How does a binder grip helices whose hydrophobic side chains lie scattered among acids and amides? It must cover the greasy patches without leaving the polar groups beside them short of partners. That is the problem posed by this site on a RapH N-terminal domain-containing protein from Bacillus altitudinis.

The target sequence is: MASIPSPVVAIKINEWYKHIKRFNVKEAQKLREEVRKEINVMEEDEQAVLYFQLMEFRHQLMTDYVQPSKEPLEKSDYLKAIEGQGKKMSAIILF

We start from this 112-residue nanobody: EVQLVESGGGLVQAGGSLRLSCVASGIRLHVHLMAWYRQPPGNERDWVATILLRDTEYADSVKGRFTVSRDNAKNTLYLQMNSLEPEDTATYYCWDNVNRIWGQGTLVTVSS

Numbering runs sequentially along each chain and follows no antibody scheme. Every structure here is computed, and every effect reflects a model's assessment of the interface, with nothing measured. Each step mutates the baseline, the best binder so far.

Problem. Take L33A and L53F. In the binder's CDR1, L33 rests on target Y78 and A81; in CDR2, L53 lies against target E46, V49 and L50. Does predicted binding go up, go down or stay flat?

Solution. Down, so the starting design remains the baseline. The variant cannot be placed reliably, which leaves no contacts to explain the loss.

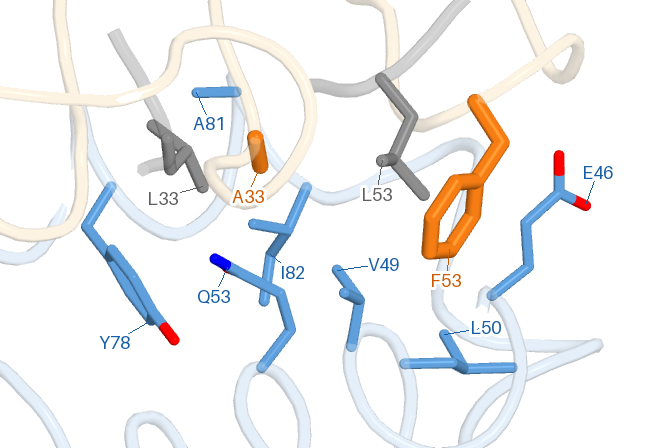
L53F and L33A near target E46, V49, L50, Y78 and A81, with old side chains gray, new ones orange and target residues blue. The close-ups each come from a single predicted structure, whose polar contacts are dashed; only those that persist from model to model count as bonds in the text.

Problem. Binder L52 touches target L50, Q53 and Q85, while V98, in CDR3, sits against target R36 and F52. After L52Y and V98I, how well is the nanobody expected to bind?

Solution. Probably less well, and we discard the pair. Both side chains grow, so crowding is possible, but there is no trustworthy pose to check.

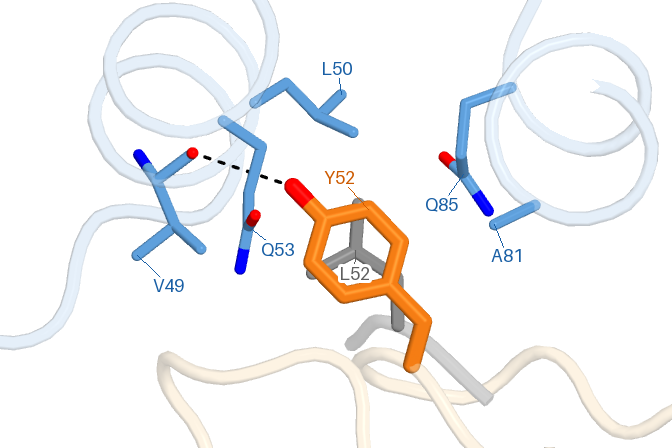
L52Y beside target L50, Q53 and Q85.

Problem. Consider H32A with L52V. Binder H32 only grazes target I39, N40 and Q53, and L52 supplements its packing with a backbone hydrogen bond to target Q85. Is this a predicted upgrade or downgrade?

Solution. Neither; it is a sideways move, and the baseline stays. V52 still reaches target L50 and Q85, suggesting that a smaller hydrophobic residue can suffice there.

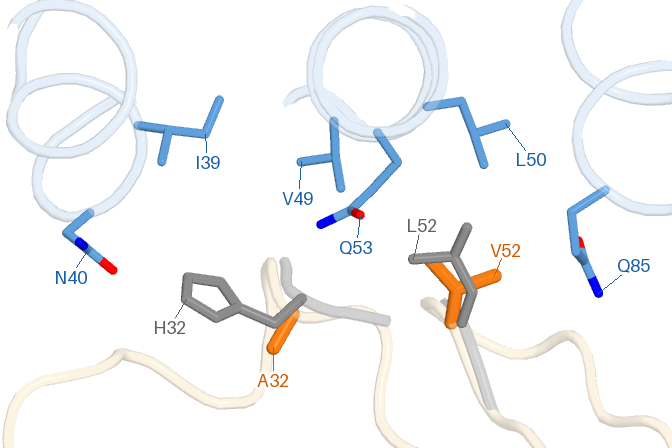
L52V and H32A with target I39, N40, L50, Q53 and Q85.

Problem. L33N puts an amide where leucine meets target Y78 and A81, and V98D puts an acid where valine meets target R36 and F52. Does the variant lose predicted affinity?

Solution. Yes, the model expects a loss, and we keep neither mutation. No dependable pose emerges. The cost of stripping water from the new polar groups is one possible cause.

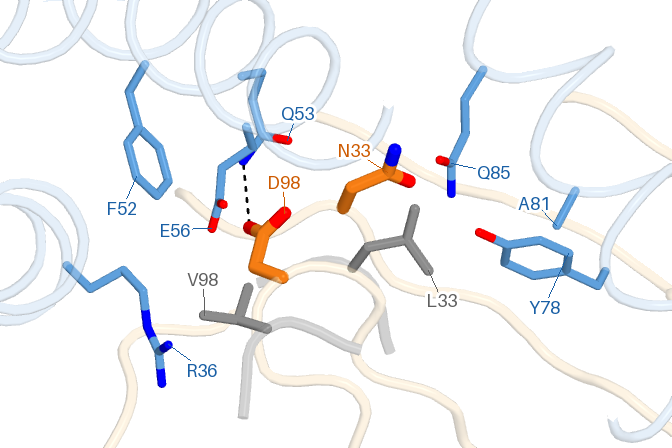
V98D and L33N with target R36, F52, Y78 and A81.

Problem. Binder H30 hydrogen-bonds to target E44, and L33 lies on target Y78 and A81. With H30Y and L33I, is computed binding increased, decreased or unchanged?

Solution. Increased, and both mutations enter the baseline. Y30 lies against target E44 and V49 and hydrogen-bonds to the backbone of target D45. I33 meets target Q53, which also gains a bond from binder N97. Tyrosine plausibly suits this mixed surface by offering both a ring and a hydroxyl, though the credit cannot be divided.

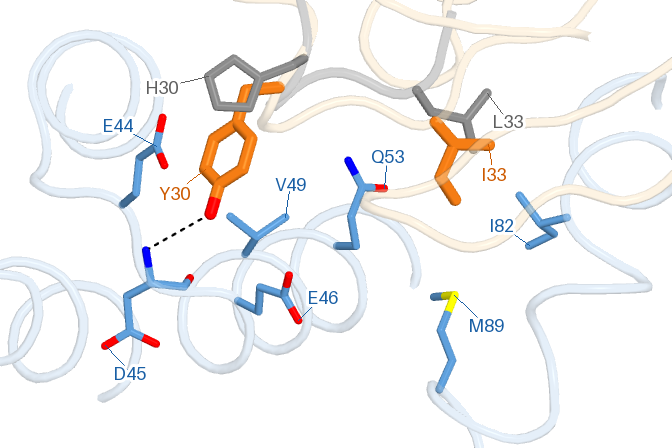
L33I and H30Y with target E44, D45, V49 and Q53.

Problem. Now try V31M, T50L and V98W. Binder V31 touches target I39 and V49, T50 bonds to the backbone of target A81, and V98 touches target R36 and F52. Should we prioritize making this variant?

Solution. No; predicted binding falls sharply. M31 adds target M42 to its contacts, binder L50 adds target K80, and W98 adds target I39. Yet the threonine's hydrogen bond disappears, as does the bond from Y30 to target D45. The extra bulk may disturb the polar fit.

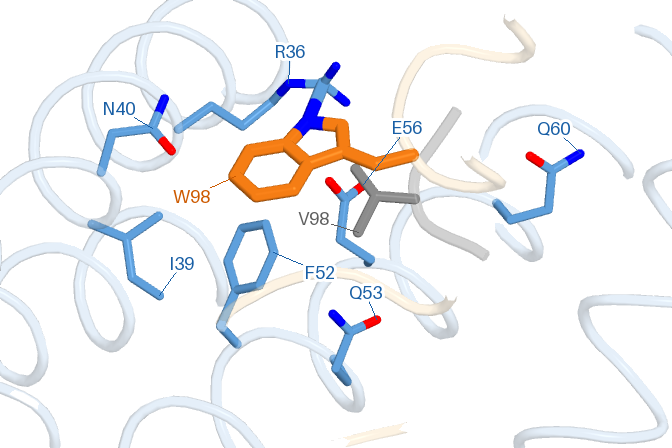
V98W beside target R36, I39 and F52.

Problem. Binder L52 covers target L50 and Q85, and W95, in CDR3, covers target Y78 and A81. Up, down or flat: where do L52T and W95V send modelled binding?

Solution. Down, so the baseline holds. The binder shifts, and although T52 hydrogen-bonds to target Q85, V95 finds no lasting contact and binder N97 loses its bonds to target Q53 and Y78. Removing the broad indole may deprive CDR3 of support.

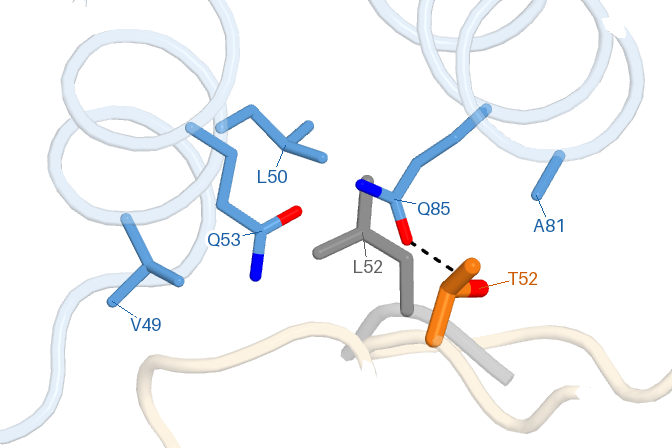
L52T with target L50, A81 and Q85.

Problem. This step combines V31Q, R54Y and V98L. Binder V31 meets target I39 and V49, R54 forms a salt bridge with target E46, and V98 meets target R36 and F52. Should we expect an upgrade or a downgrade?

Solution. A predicted downgrade, which we set aside. In an altered pose, Y54 offers target E46 a hydrogen bond in place of the salt bridge. Q31 and L98 lose the backbone bonds to target Q53 and R36, respectively. Any of these losses could contribute.

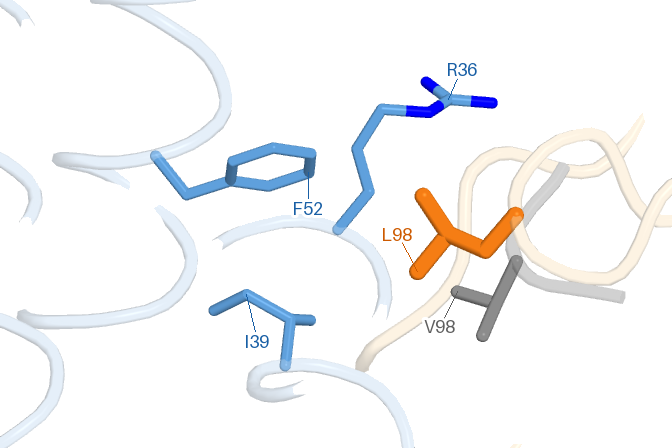
V98L near target R36, I39 and F52, with the old binder superimposed on the new pose.

Problem. Binder R28 hydrogen-bonds to the target backbone at I39 and M42, as T50 does at target A81. After R28V and T50M, how well does the model expect the nanobody to bind?

Solution. Probably far less well, and neither is kept. V28 still touches target N40 and M50 touches target A81, but their hydrogen bonds are gone. Exposed backbone is polar, and these side chains may cover it without satisfying it.

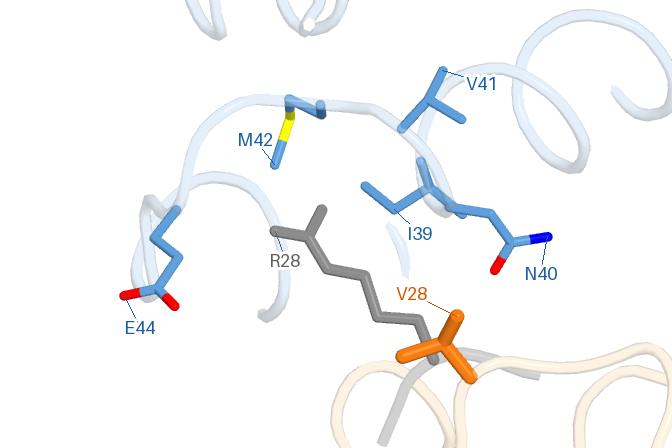
R28V beside target I39, N40 and M42.

Problem. Binder I33 leans on target Q53, and L52 on target L50 and Q85. Do I33N and L52T cost affinity?

Solution. Yes, a great deal of predicted affinity is lost, and the baseline stands. The pose is too uncertain to interpret. Each replacement has appeared in another losing pair, which hints that one or both positions prefer hydrophobic residues.

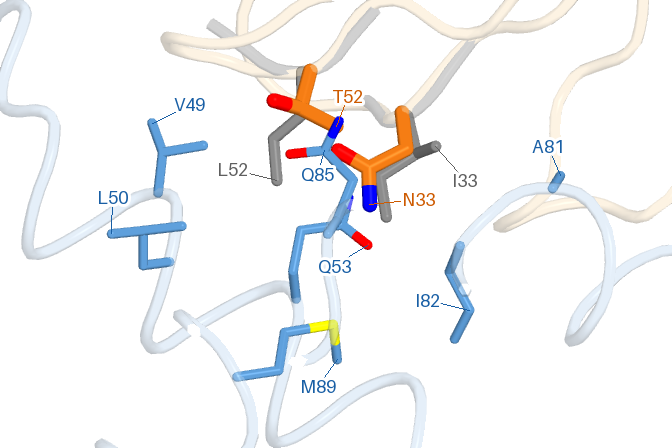
L52T and I33N near target L50, Q53 and Q85, with the variant superimposed on the earlier pose.

Problem. Consider V31A and N99E. Binder V31 contacts target I39 and V49, while N99, in CDR3, merely brushes target R36. Would you class predicted binding as increased, decreased or unchanged?

Solution. Increased, and we carry both forward. A31 keeps valine's packing partners and its backbone bond to target Q53, while E99 forms a salt bridge with target R36. An easier fit for CDR1, the new charge pair, or both could be responsible.

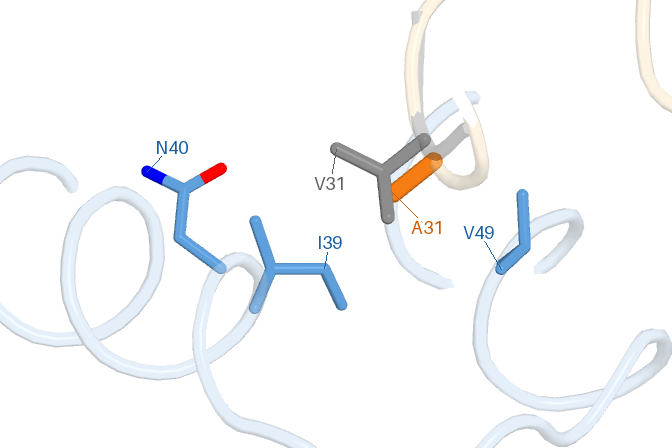
V31A with target I39, N40 and V49.

Problem. Binder D55, in CDR2, forms a salt bridge with target K88, as E99 does with target R36. Does a variant carrying D55H and E99V deserve priority?

Solution. Not particularly; computed binding is about the same, and the baseline stays. H55 settles against target M89 and I92, and V99 has no stable partner. Either the new packing compensates, or these bridges contribute little, as is common for charges exposed to water.

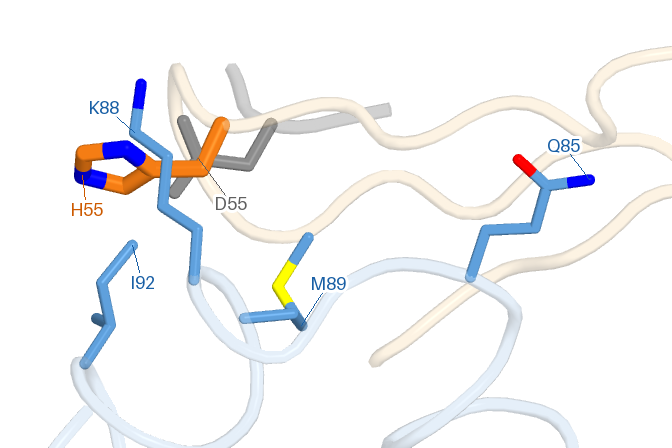
D55H with target Q85, K88, M89 and I92.

Problem. Now pair V98T with E99V. Binder V98 rests on target R36 and F52, and E99 pairs with that same arginine. Is predicted binding up, down or flat?

Solution. Flat, so we retain the baseline. T98 touches target F52 and E56 and hydrogen-bonds to target Q53, while V99 scarcely reaches the arginine. Threonine has valine's shape but carries a hydroxyl, whose bond may offset the missing bridge.

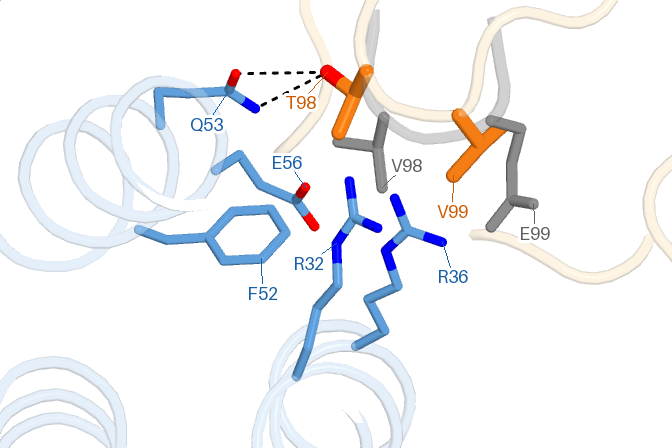
V98T and E99V with target R36, F52, Q53 and E56.

Problem. Take Y30S, H32L and N97Y. Binder Y30 covers target E44 and V49 and bonds to the nearby backbone, H32 makes only glancing contacts, and N97 bonds to target Q53 and Y78. How well should the result bind?

Solution. Far less well, by prediction, and we drop it. S30 hardly reaches target V49, and L32 stays marginal. Y97 lies on target D77, Y78 and A81 but gives up asparagine's bonds. Losing the ring at 30 and adding one at 97 may both hurt.

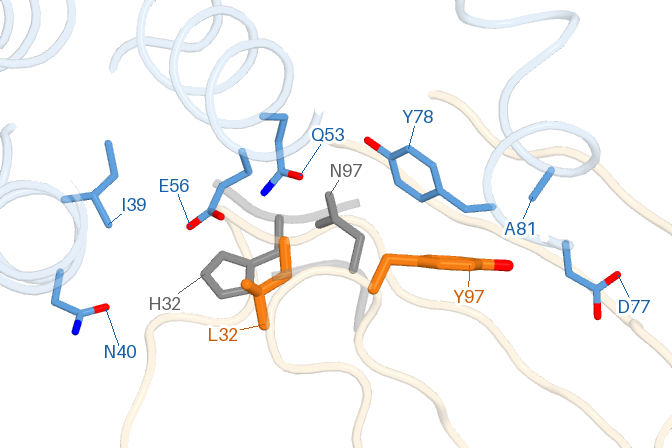
N97Y and H32L with target N40, Q53, D77, Y78 and A81.

Problem. Binder A31 touches target I39 and V49, E57 in CDR2 touches target G84, and E99 pairs with target R36. Are A31V, E57F and E99N together an upgrade or a downgrade?

Solution. A large predicted downgrade, leaving the baseline intact. V31 keeps alanine's partners, F57 meets target Q85, and N99 hydrogen-bonds to target R36. In the framework, binder Y37 loses contacts with target D77. Since the bridge at 99 has proved dispensable in other variants, suspicion leans toward positions 31 and 57.

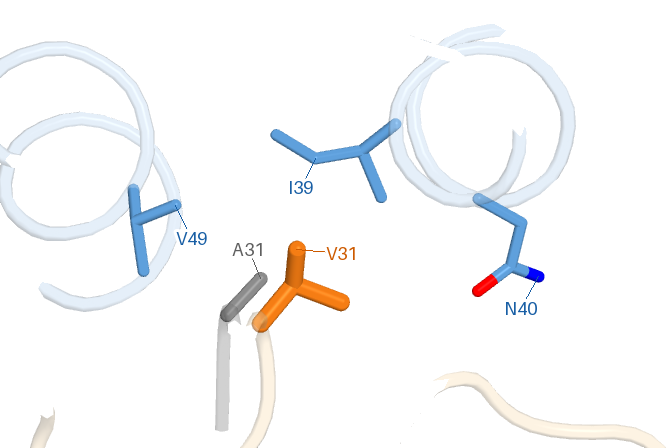
A31V beside target I39, N40 and V49.

Problem. L53V and D55S shorten two CDR2 side chains. L53 spans target E46, V49 and L50, and D55 pairs with target K88. Is affinity expected to suffer?

Solution. Yes, modelled affinity drops, and we keep neither. V53 no longer reaches target L50, and S55 bonds to target Q85 without a salt bridge. Because that bridge has been lost before without evident cost, reduced packing at 53 seems the likelier cause.

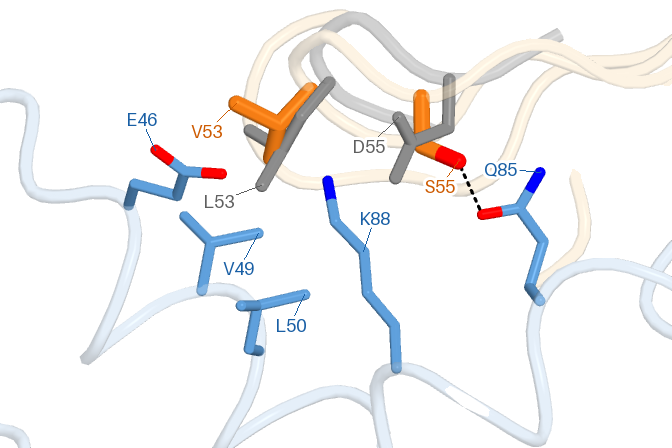
L53V and D55S with target E46, V49, L50, Q85 and K88.

Problem. Combine R28N, D55H and V98T. Binder R28 bonds to the target backbone at N40 and M42, D55 pairs with target K88, and V98 lies on target R36 and F52. Is computed binding increased, decreased or unchanged?

Solution. Increased, and all three join the baseline. The pose moves, with N28 retaining its packing and backbone bond to target N40. H55 bonds to the target backbone at K80 and G84, and T98 bonds to target Q53 while touching target F52. Both D55H and V98T are neutral when paired with E99V, so the gain may depend on keeping E99, on N28, or on the combination.

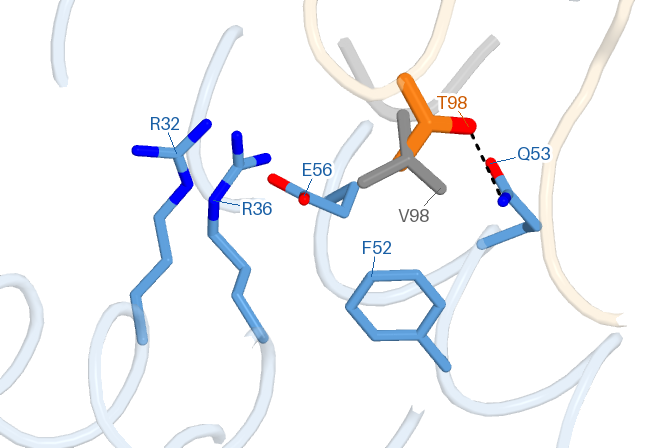
V98T with target R36, F52 and Q53.

Problem. Consider N28I, Y30H and T98I. Binder N28 holds target N40, Y30 lies along target E44, D45 and V49, and T98 bonds to target Q53. Should this variant move up our queue?

Solution. No; predicted binding falls, and the baseline stays. I28 loses the backbone bond to target N40, and H30 only skims the target. I98 meets target R36, F52 and E56 but lacks threonine's bond to target Q53. The added packing apparently cannot repay these losses.

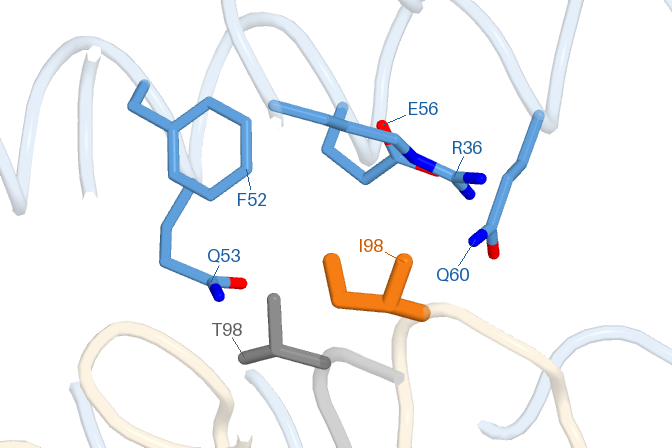
T98I with target R36, F52, Q53 and E56.

Problem. Binder Y30 bonds to the target backbone at D45 and E46, while R100, in CDR3, has only a faint contact with target E74. With Y30R and R100W, is modelled binding up, down or flat?

Solution. Far down, so neither is adopted. R30 touches target E44 and bonds to the backbone of target M42, and W100 just grazes target Q60. Arginine finds no salt bridge on this acidic loop, suggesting that fit matters more here than opposite charge, although R100W may share the blame.

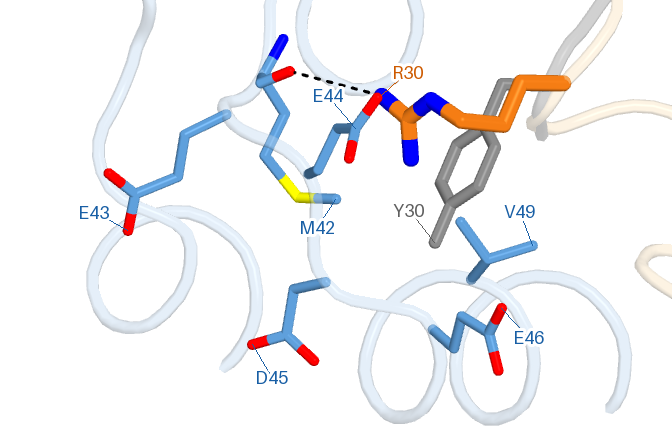
Y30R beside target M42, E44, D45, E46 and V49.

The best design overall carries R28N, H30Y, V31A, L33I, D55H, V98T and N99E. It is predicted to bind far better than the start, with moderate confidence in the modelled interface.

Its sequence is: EVQLVESGGGLVQAGGSLRLSCVASGINLYAHIMAWYRQPPGNERDWVATILLRHTEYADSVKGRFTVSRDNAKNTLYLQMNSLEPEDTATYYCWDNTERIWGQGTLVTVSS

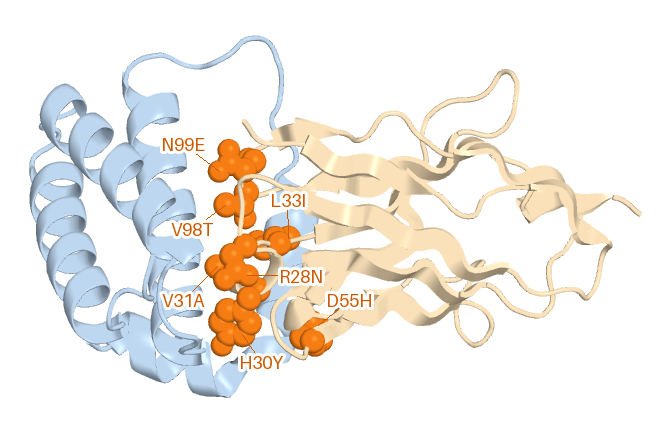
The whole final complex, with the target pale blue, the binder pale orange and side chains that differ from the start as orange spheres.

What, then, does this target want? Because the mutations always come in groups, each preference is an inference. In CDR1, the predictions favor tyrosine at 30 against the target's E44 and D45 loop, a small residue at 31 against target I39 and V49, and isoleucine at 33 between target Q53 and Y78. Position 28, beside target N40, fares best when polar.

In CDR2, they favor threonine at 50 and aliphatic residues at 52 and 53, with leucine at 53 reaching target L50. Arginine at 54 pairs with target E46, and histidine at 55 can bond to the target backbone. In CDR3, they favor keeping W95 and N97 near target D77, which binder Y37 also engages. Threonine at 98 serves both target F52 and Q53, while glutamate at 99 complements target R36 without appearing essential.

The predictions discourage extra bulk at binder positions 31, 50 and 98, small or polar replacements at 33, and any exchange of the tyrosine at 30. Overall, they favor side chains that cover the hydrophobic patches without crowding and supply hydrogen bonds to the polar groups alongside.